Client: My target is a DUF4286 family protein from Cytophagales: MIQYNLSLFFENSVEEKAILALRKIIVPEIEKQSFISRVYLFEITSHQEPDSKGFSLQCWIEPEFEKQLEIIEALVSGFLIEEFPNQHVYFPSQLKKL

The starting design is an 86-residue minibinder: SYEERKQNAADAAELSSKMARDLGGQARALRARGQTSGPLRNALRVLRYVIESLARQAREEFPGDPEAEAIVRQFEESLRIVREGL

In silico complex, binder last:
Amino acid sequence: MIQYNLSLFFENSVEEKAILALRKIIVPEIEKQSFISRVYLFEITSHQEPDSKGFSLQCWIEPEFEKQLEIIEALVSGFLIEEFPNQHVYFPSQLKKL
Amino acid sequence: SYEERKQNAADAAELSSKMARDLGGQARALRARGQTSGPLRNALRVLRYVIESLARQAREEFPGDPEAEAIVRQFEESLRIVREGL
Repeated sequence: MIQYNLSLFFENSVEEKAILALRKIIVPEIEKQSFISRVYLFEITSHQEPDSKGFSLQCWIEPEFEKQLEIIEALVSGFLIEEFPNQHVYFPSQLKKL
Repeated sequence: SYEERKQNAADAAELSSKMARDLGGQARALRARGQTSGPLRNALRVLRYVIESLARQAREEFPGDPEAEAIVRQFEESLRIVREGL
């Protein structure tokens, strides 16, 4: 099982809108993908800048679907560019269970 | 296996290097324009913590392994770039 994580960071001014968009639009769109086993959304509570909020969007997939992760990144990045231009930054990470 | 865990560490170091250069480059570009970004600084702080943890883990997991020493040096270079962006 692979954990694909998107660390998402927003300006405080759009925090409420970003949370709603993540919960009501992005997570459901990811859950529709047949290769996704599970999706979780968390707030990052440590090492935070005072003028920004961070979130962890975790997608769990079987290893044979690793190439399909591009679909997730494209979906999320495209939405963020359209709805939160210049108000967000993200970086991906991919974790494998030991 | 030991070799699988070492390959996973190498993969993490490569990804970390890519993200450090990307985010660090964005930070330098903004600084050159006299600008800052809260989200970018936040991302760099979290990335720093992640890379620091990965480097520590690699040192503990693969003591005395020359290939792992190269992996750790790559994490350390990534940390240098991230810190310069902060």

Where do they meet?

Consultant: The binder's first two helices cover a strand surface containing target Phe9, Val89 and Phe91, and helix 2 also meets the target loop from Ser46 to Ser52. The structures, and the effect of each swap on binding, are inferred from computer predictions rather than measured.

Client: What does L15I+G38N+L40W do?

Consultant: It is predicted to weaken binding severely, so the starting design stays. Originally, binder Leu15 in helix 1 touches target Ser93. In helix 2, Gly38 grazes the target loop and Leu40 rests against target Val89. The variant cannot be placed reliably. Extra bulk at 38 or 40 may crowd the interface, but no single swap can be blamed.

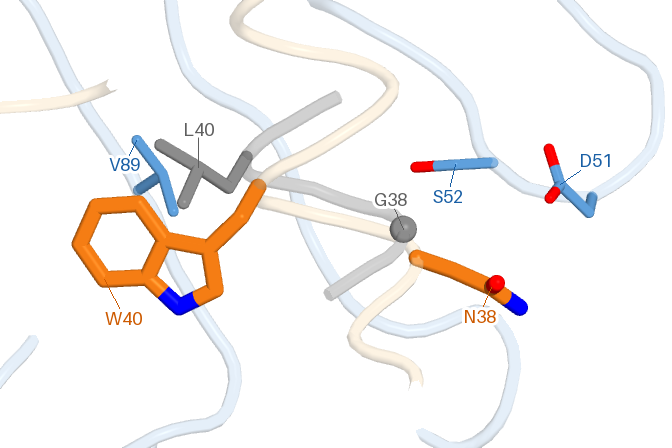
L40W and G38N near target Asp51, Ser52 and Val89, with old side chains gray, new ones orange and target residues blue. Only one of the repeated predictions is pictured each time, with dashes for its possible hydrogen bonds; the text goes by what most predictions agree on, which may be fewer bonds.

Client: How about S37A+A43L+Y49R?

Consultant: This is expected to be a much weaker binder than the start. Binder Ser37, in a loop, only brushes target Val89, while on helix 2 Ala43 sits against target Phe9 and Phe91, and Tyr49 against target His47. No dependable arrangement emerges after the swaps. Leucine may be too large for alanine's space, though losing the tyrosine ring could also matter.

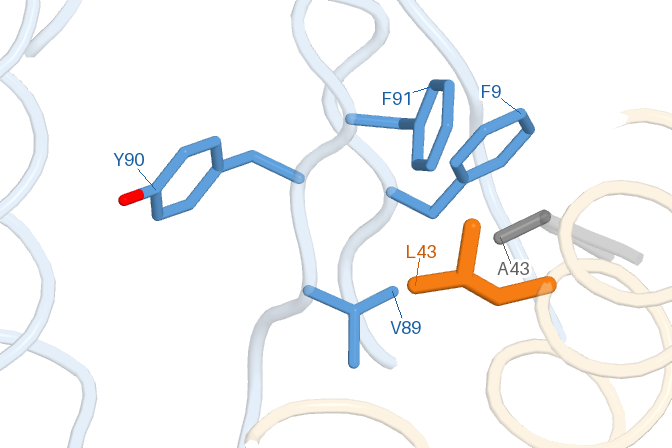
A43L beside target Phe9, Val89 and Phe91.

Client: And L40D alone?

Consultant: It is computed to be highly unfavorable. Binder Leu40 offers target Val89 a nonpolar partner, and with aspartate the binder's position becomes uncertain. A likely reason is the cost of pulling a charged group out of water to face a valine.

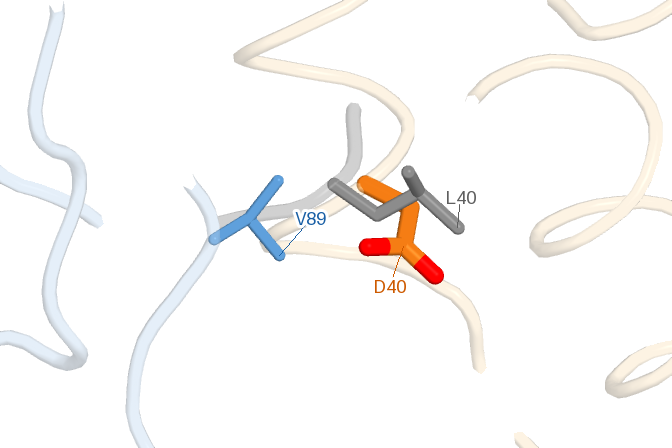
L40D laid onto the earlier design's pose, next to target Val89.

Client: What happens with L23F?

Consultant: That is expected to hurt badly, leaving the start as the best design so far. Leu23, on binder helix 1, leans on target Phe91, whereas the variant has no trustworthy placement. Phenylalanine is also hydrophobic, so the trouble may be its larger, rigid shape.

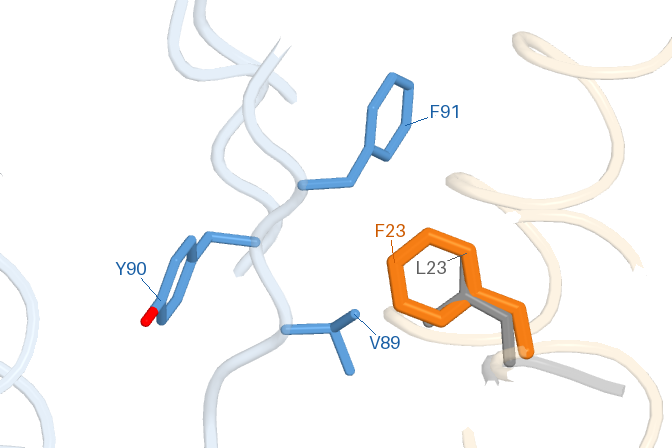
L23F with target Val89, Tyr90 and Phe91.

Client: What about N42H?

Consultant: It is predicted to strengthen binding greatly and is carried forward. Asn42, on binder helix 2, touches target Phe9, Gln48, Glu49 and Ser52, with hydrogen bonds to Gln48, Ser52 and the Glu49 backbone. Histidine keeps those neighbors and the Ser52 bond, adds contact with His47, and trades the other bonds for ones to the backbone of Ser46 and His47.

Its ring, which can both donate and accept hydrogen bonds, seems to span this loop better. Elsewhere, binder Arg45 gains contact with target His47 and a bond to the Gln48 backbone, and binder Leu15 reaches target Pro92.

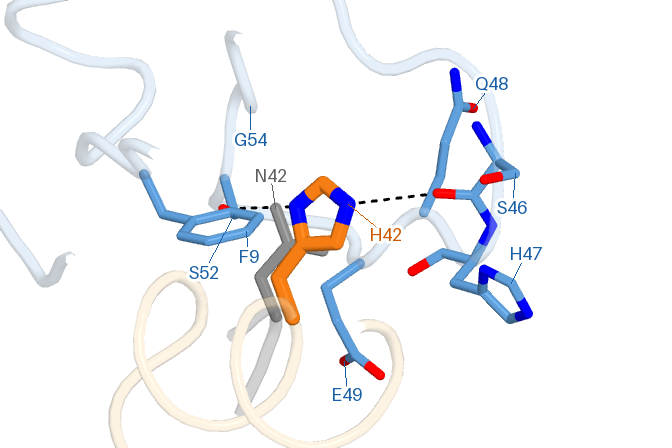
N42H among target Phe9, Ser46, His47, Gln48, Glu49 and Ser52.

Client: With His42 in place, how does V46H fare?

Consultant: It is expected to be a far weaker binder, so valine stays. Val46, on binder helix 2, lies against target Phe9 and Phe91. Histidine retains both and reaches target Ile44, but binder His42 loses its close fit with target His47 and Gln48. A polar ring probably suits this hydrophobic spot poorly and disturbs its neighbor.

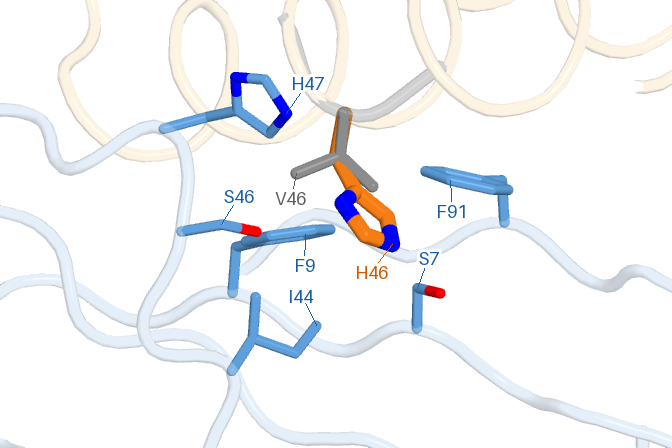
V46H with target Phe9, Ile44, His47 and Phe91.

Client: What does P39A do?

Consultant: The swap is computed to be unfavorable and is dropped. Pro39, early in binder helix 2, nestles among target Phe9, Phe10, Glu11, Ser52 and Val89; alanine keeps only the phenylalanines. Binder Arg5, Leu23 and His42 also lose packing against target Leu98, Phe91 and His47, respectively. New hydrogen bonds, from binder Ser37 to target Glu11 and binder Arg45 to the target His47 backbone, apparently cannot make up for the proline ring's fit.

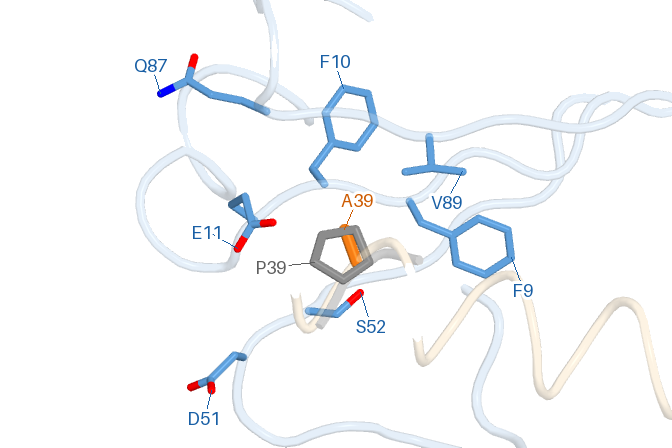
P39A near target Phe9, Phe10, Glu11, Ser52 and Val89.

Client: And V50E?

Consultant: This one is expected to help, and it joins His42 in the best design so far. Val50, on binder helix 2, has no consistent contact with the target, while the longer glutamate reaches target Phe91. Its methylene groups may lie against the ring while the charged tip stays exposed to water.

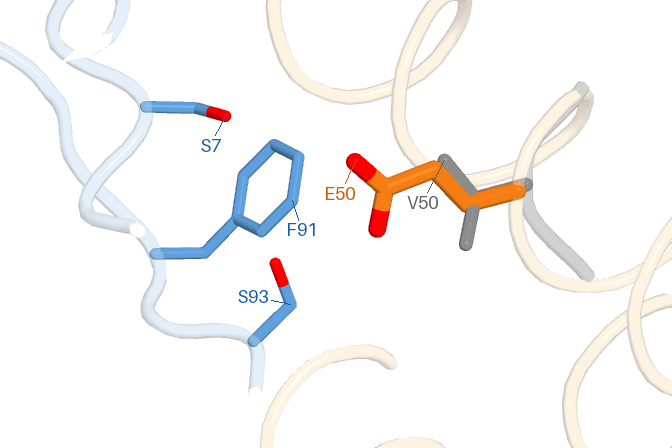
V50E beside target Ser7, Phe91 and Ser93.

Client: How does N8V+H42E+Q57N compare?

Consultant: The combination is predicted to weaken binding and is set aside. Binder position 8, in helix 1, touches target Lys96 either way, and position 57, in helix 2, has no lasting target contact. Glutamate at 42 keeps the hydrogen bond to target Ser52 but loses the His47 contact and the bonds to the Ser46 and His47 backbone. That is the likeliest cause, perhaps with repulsion from target Glu49, although this step does not isolate it.

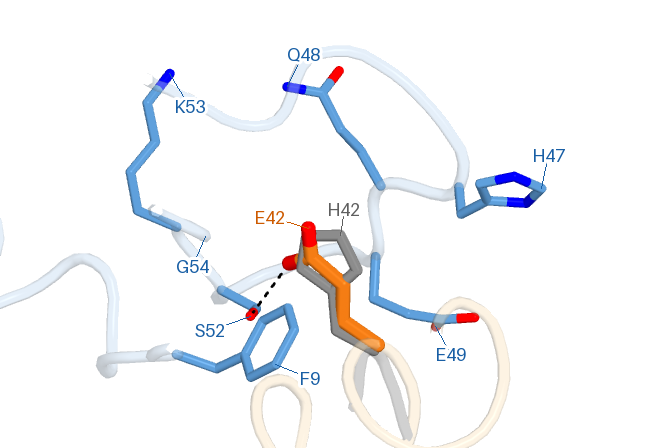
H42E among target Phe9, His47, Gln48, Glu49 and Ser52.

Client: What is the outcome for L23H?

Consultant: It is expected to hurt, so Leu23 remains. Histidine forms a hydrogen bond to the backbone of target Tyr90 but gives up leucine's contact with Phe91, and binder Leu15 parts from target Ser93. Together with L23F, this suggests the position prefers a flexible aliphatic side chain to a flat ring.

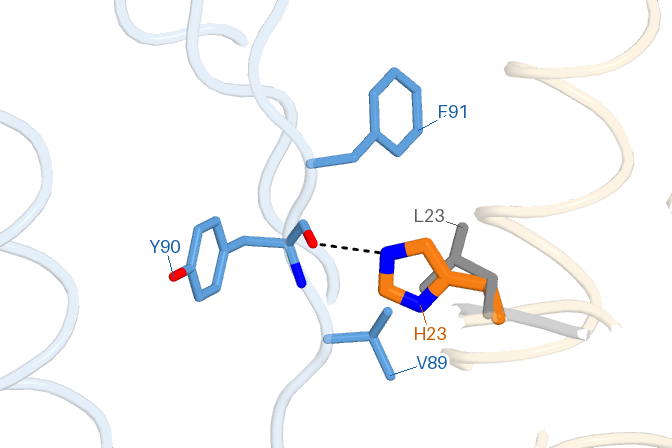
L23H next to target Val89, Tyr90 and Phe91.

Client: And L47Y?

Consultant: Predicted binding is about the same, and leucine is retained. Either residue at this helix 2 position touches target Phe91. There seems to be room for a ring here, with no evident gain from it.

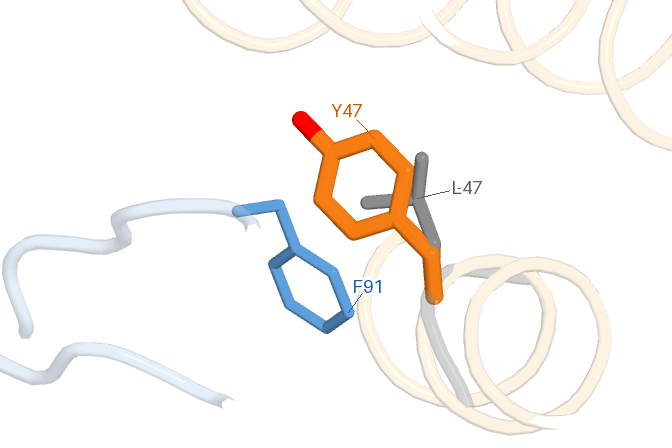
L47Y beside target Phe91.

Client: What about S16T+M19N+Q26R?

Consultant: This is expected to be a stronger binder, and all three helix 1 swaps are carried forward. Binder Met19 lies against target Phe91 and Pro92; asparagine keeps the Phe91 contact and hydrogen-bonds to the Pro92 backbone. Position 16 has no regular target partner before or after. Binder Gln26 skims target Val89, and arginine only skims His88 and Val89.

Meanwhile, binder Glu50 exchanges its contact with target Phe91 for a hydrogen bond to Ser93. The new polar pairings plausibly explain the gain, but the credit belongs to the set.

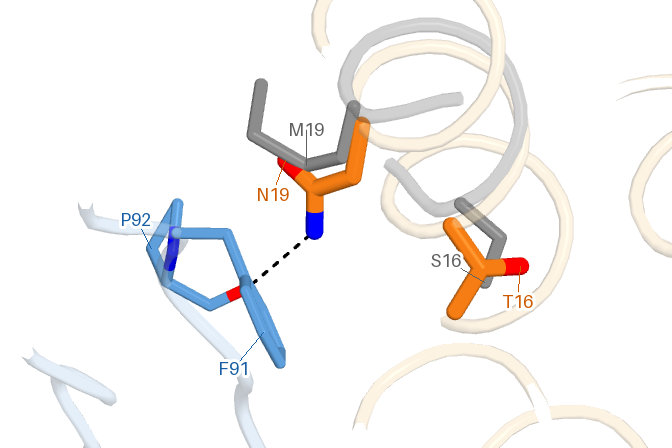
M19N and S16T with target Phe91 and Pro92.

Client: What does R5T do on that background?

Consultant: It is computed to be roughly neutral, so Arg5 stays. Arginine and threonine both touch target Leu98 from the start of binder helix 1, suggesting that this contact needs neither length nor a positive charge.

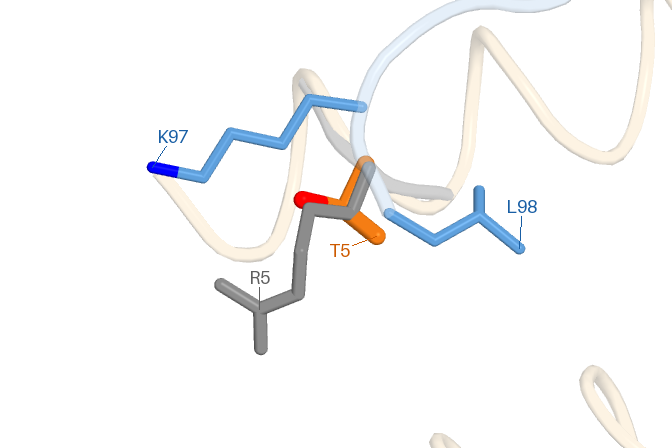
R5T near target Lys97 and Leu98.

Client: How about R45K?

Consultant: It is expected neither to help nor to hurt, and is not adopted. On binder helix 2, lysine reproduces arginine's contacts with target His47 and Glu49, its hydrogen bond to the Gln48 backbone and its salt bridge with Glu49. Either long, positive side chain appears to serve.

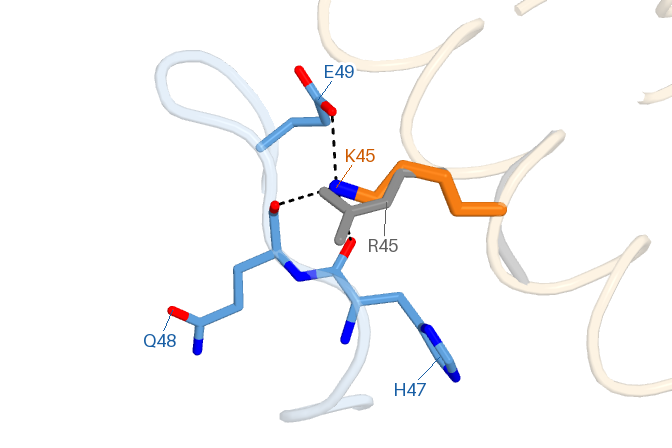
R45K with target His47, Gln48 and Glu49.

Client: And L40W+H42K+A43V?

Consultant: Those swaps are predicted to weaken binding sharply, and none is kept. In the best design so far, Leu40 meets target Val89, His42 bonds to the target loop, and Ala43 fits against target Phe9, Val89 and Phe91. The variant yields no credible complex to inspect. Crowding at 40 or 43 and loss of the histidine's bonds are all possible causes.

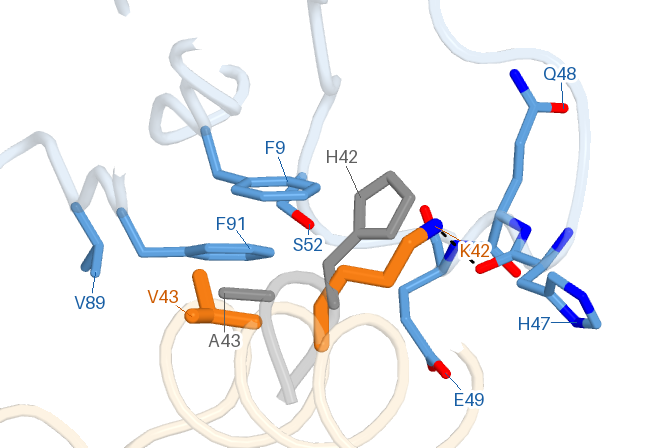
H42K and A43V near target Phe9, His47, Ser52, Val89 and Phe91.

Client: What happens with V46I?

Consultant: Little change in binding is predicted, so Val46 is kept. Isoleucine preserves valine's contacts with target Phe9, His47 and Phe91 and adds Ile44. Histidine reaches Ile44 too, so staying aliphatic seems to matter more than making that extra contact.

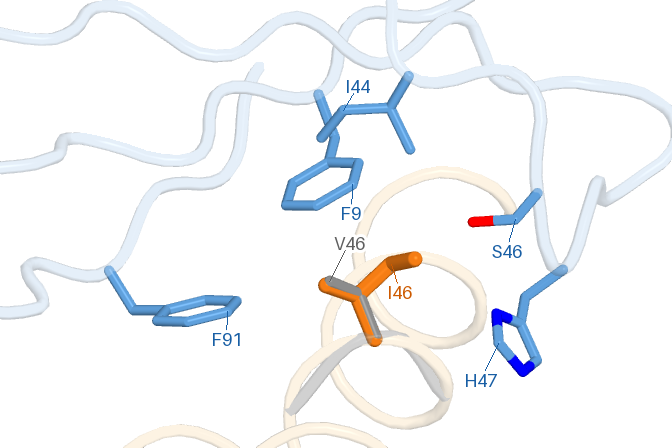
V46I among target Phe9, Ile44, His47 and Phe91.

Client: And R5E?

Consultant: It is expected to bind about equally well, leaving the best design so far unchanged. Glutamate touches target Leu98 just as arginine does. With threonine also tolerated, charge appears unimportant at binder position 5.

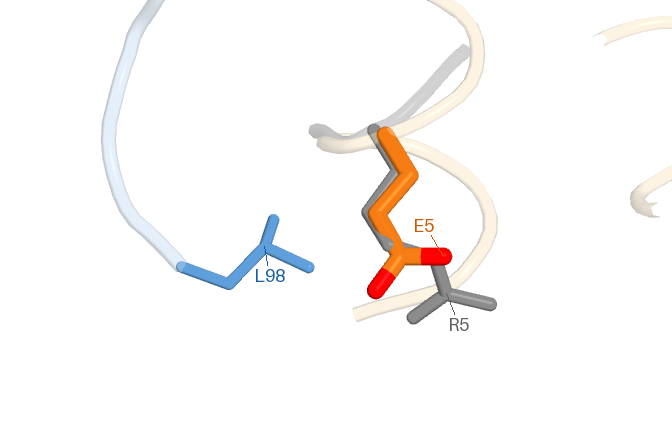
R5E beside target Leu98.

Client: Which design comes out best overall?

Consultant: The one carrying S16T+M19N+Q26R+N42H+V50E, which has a confidently modelled interface and is expected to be a much stronger binder than the start: SYEERKQNAADAAELTSKNARDLGGRARALRARGQTSGPLRHALRVLRYEIESLARQAREEFPGDPEAEAIVRQFEESLRIVREGL

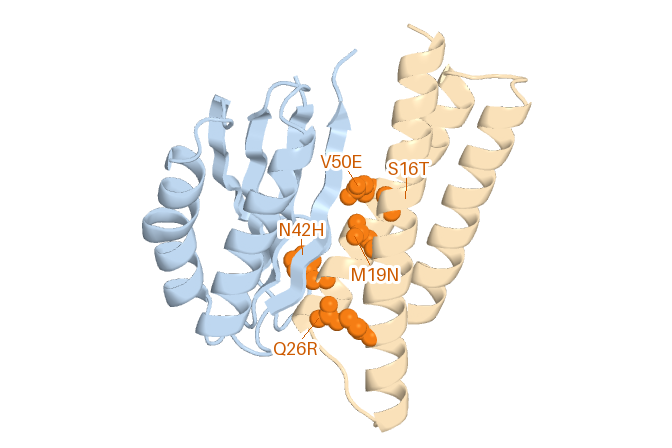
The whole final complex, with the target pale blue, the binder pale orange and side chains that differ from the start as orange spheres.

Client: So what does this target want from a binder?

Consultant: The predictions favor a snug nonpolar patch over target Phe9, Val89 and Phe91, bordered by polar contacts. On the binder, single swaps support proline at 39, leucine at 23 and 40, valine or isoleucine at 46, and leucine or tyrosine at 47. A small residue at 43 also looks preferable, though larger ones appear only in combinations.

At the target loop, the clearest predicted gain comes from histidine at binder position 42, bonding to the backbone and Ser52, with arginine or lysine at 45 pairing with target Glu49. Along the strand, the predictions favor binder Glu50 near target Phe91 and Ser93, and binder Asn19, in company with Thr16 and Arg26, at the target Pro92 backbone. Binder position 5 is permissive.

They argue against aspartate at 40, phenylalanine or histidine at 23, histidine at 46 and alanine at 39. An added contact or hydrogen bond is not expected to help here when it costs the close fit around it.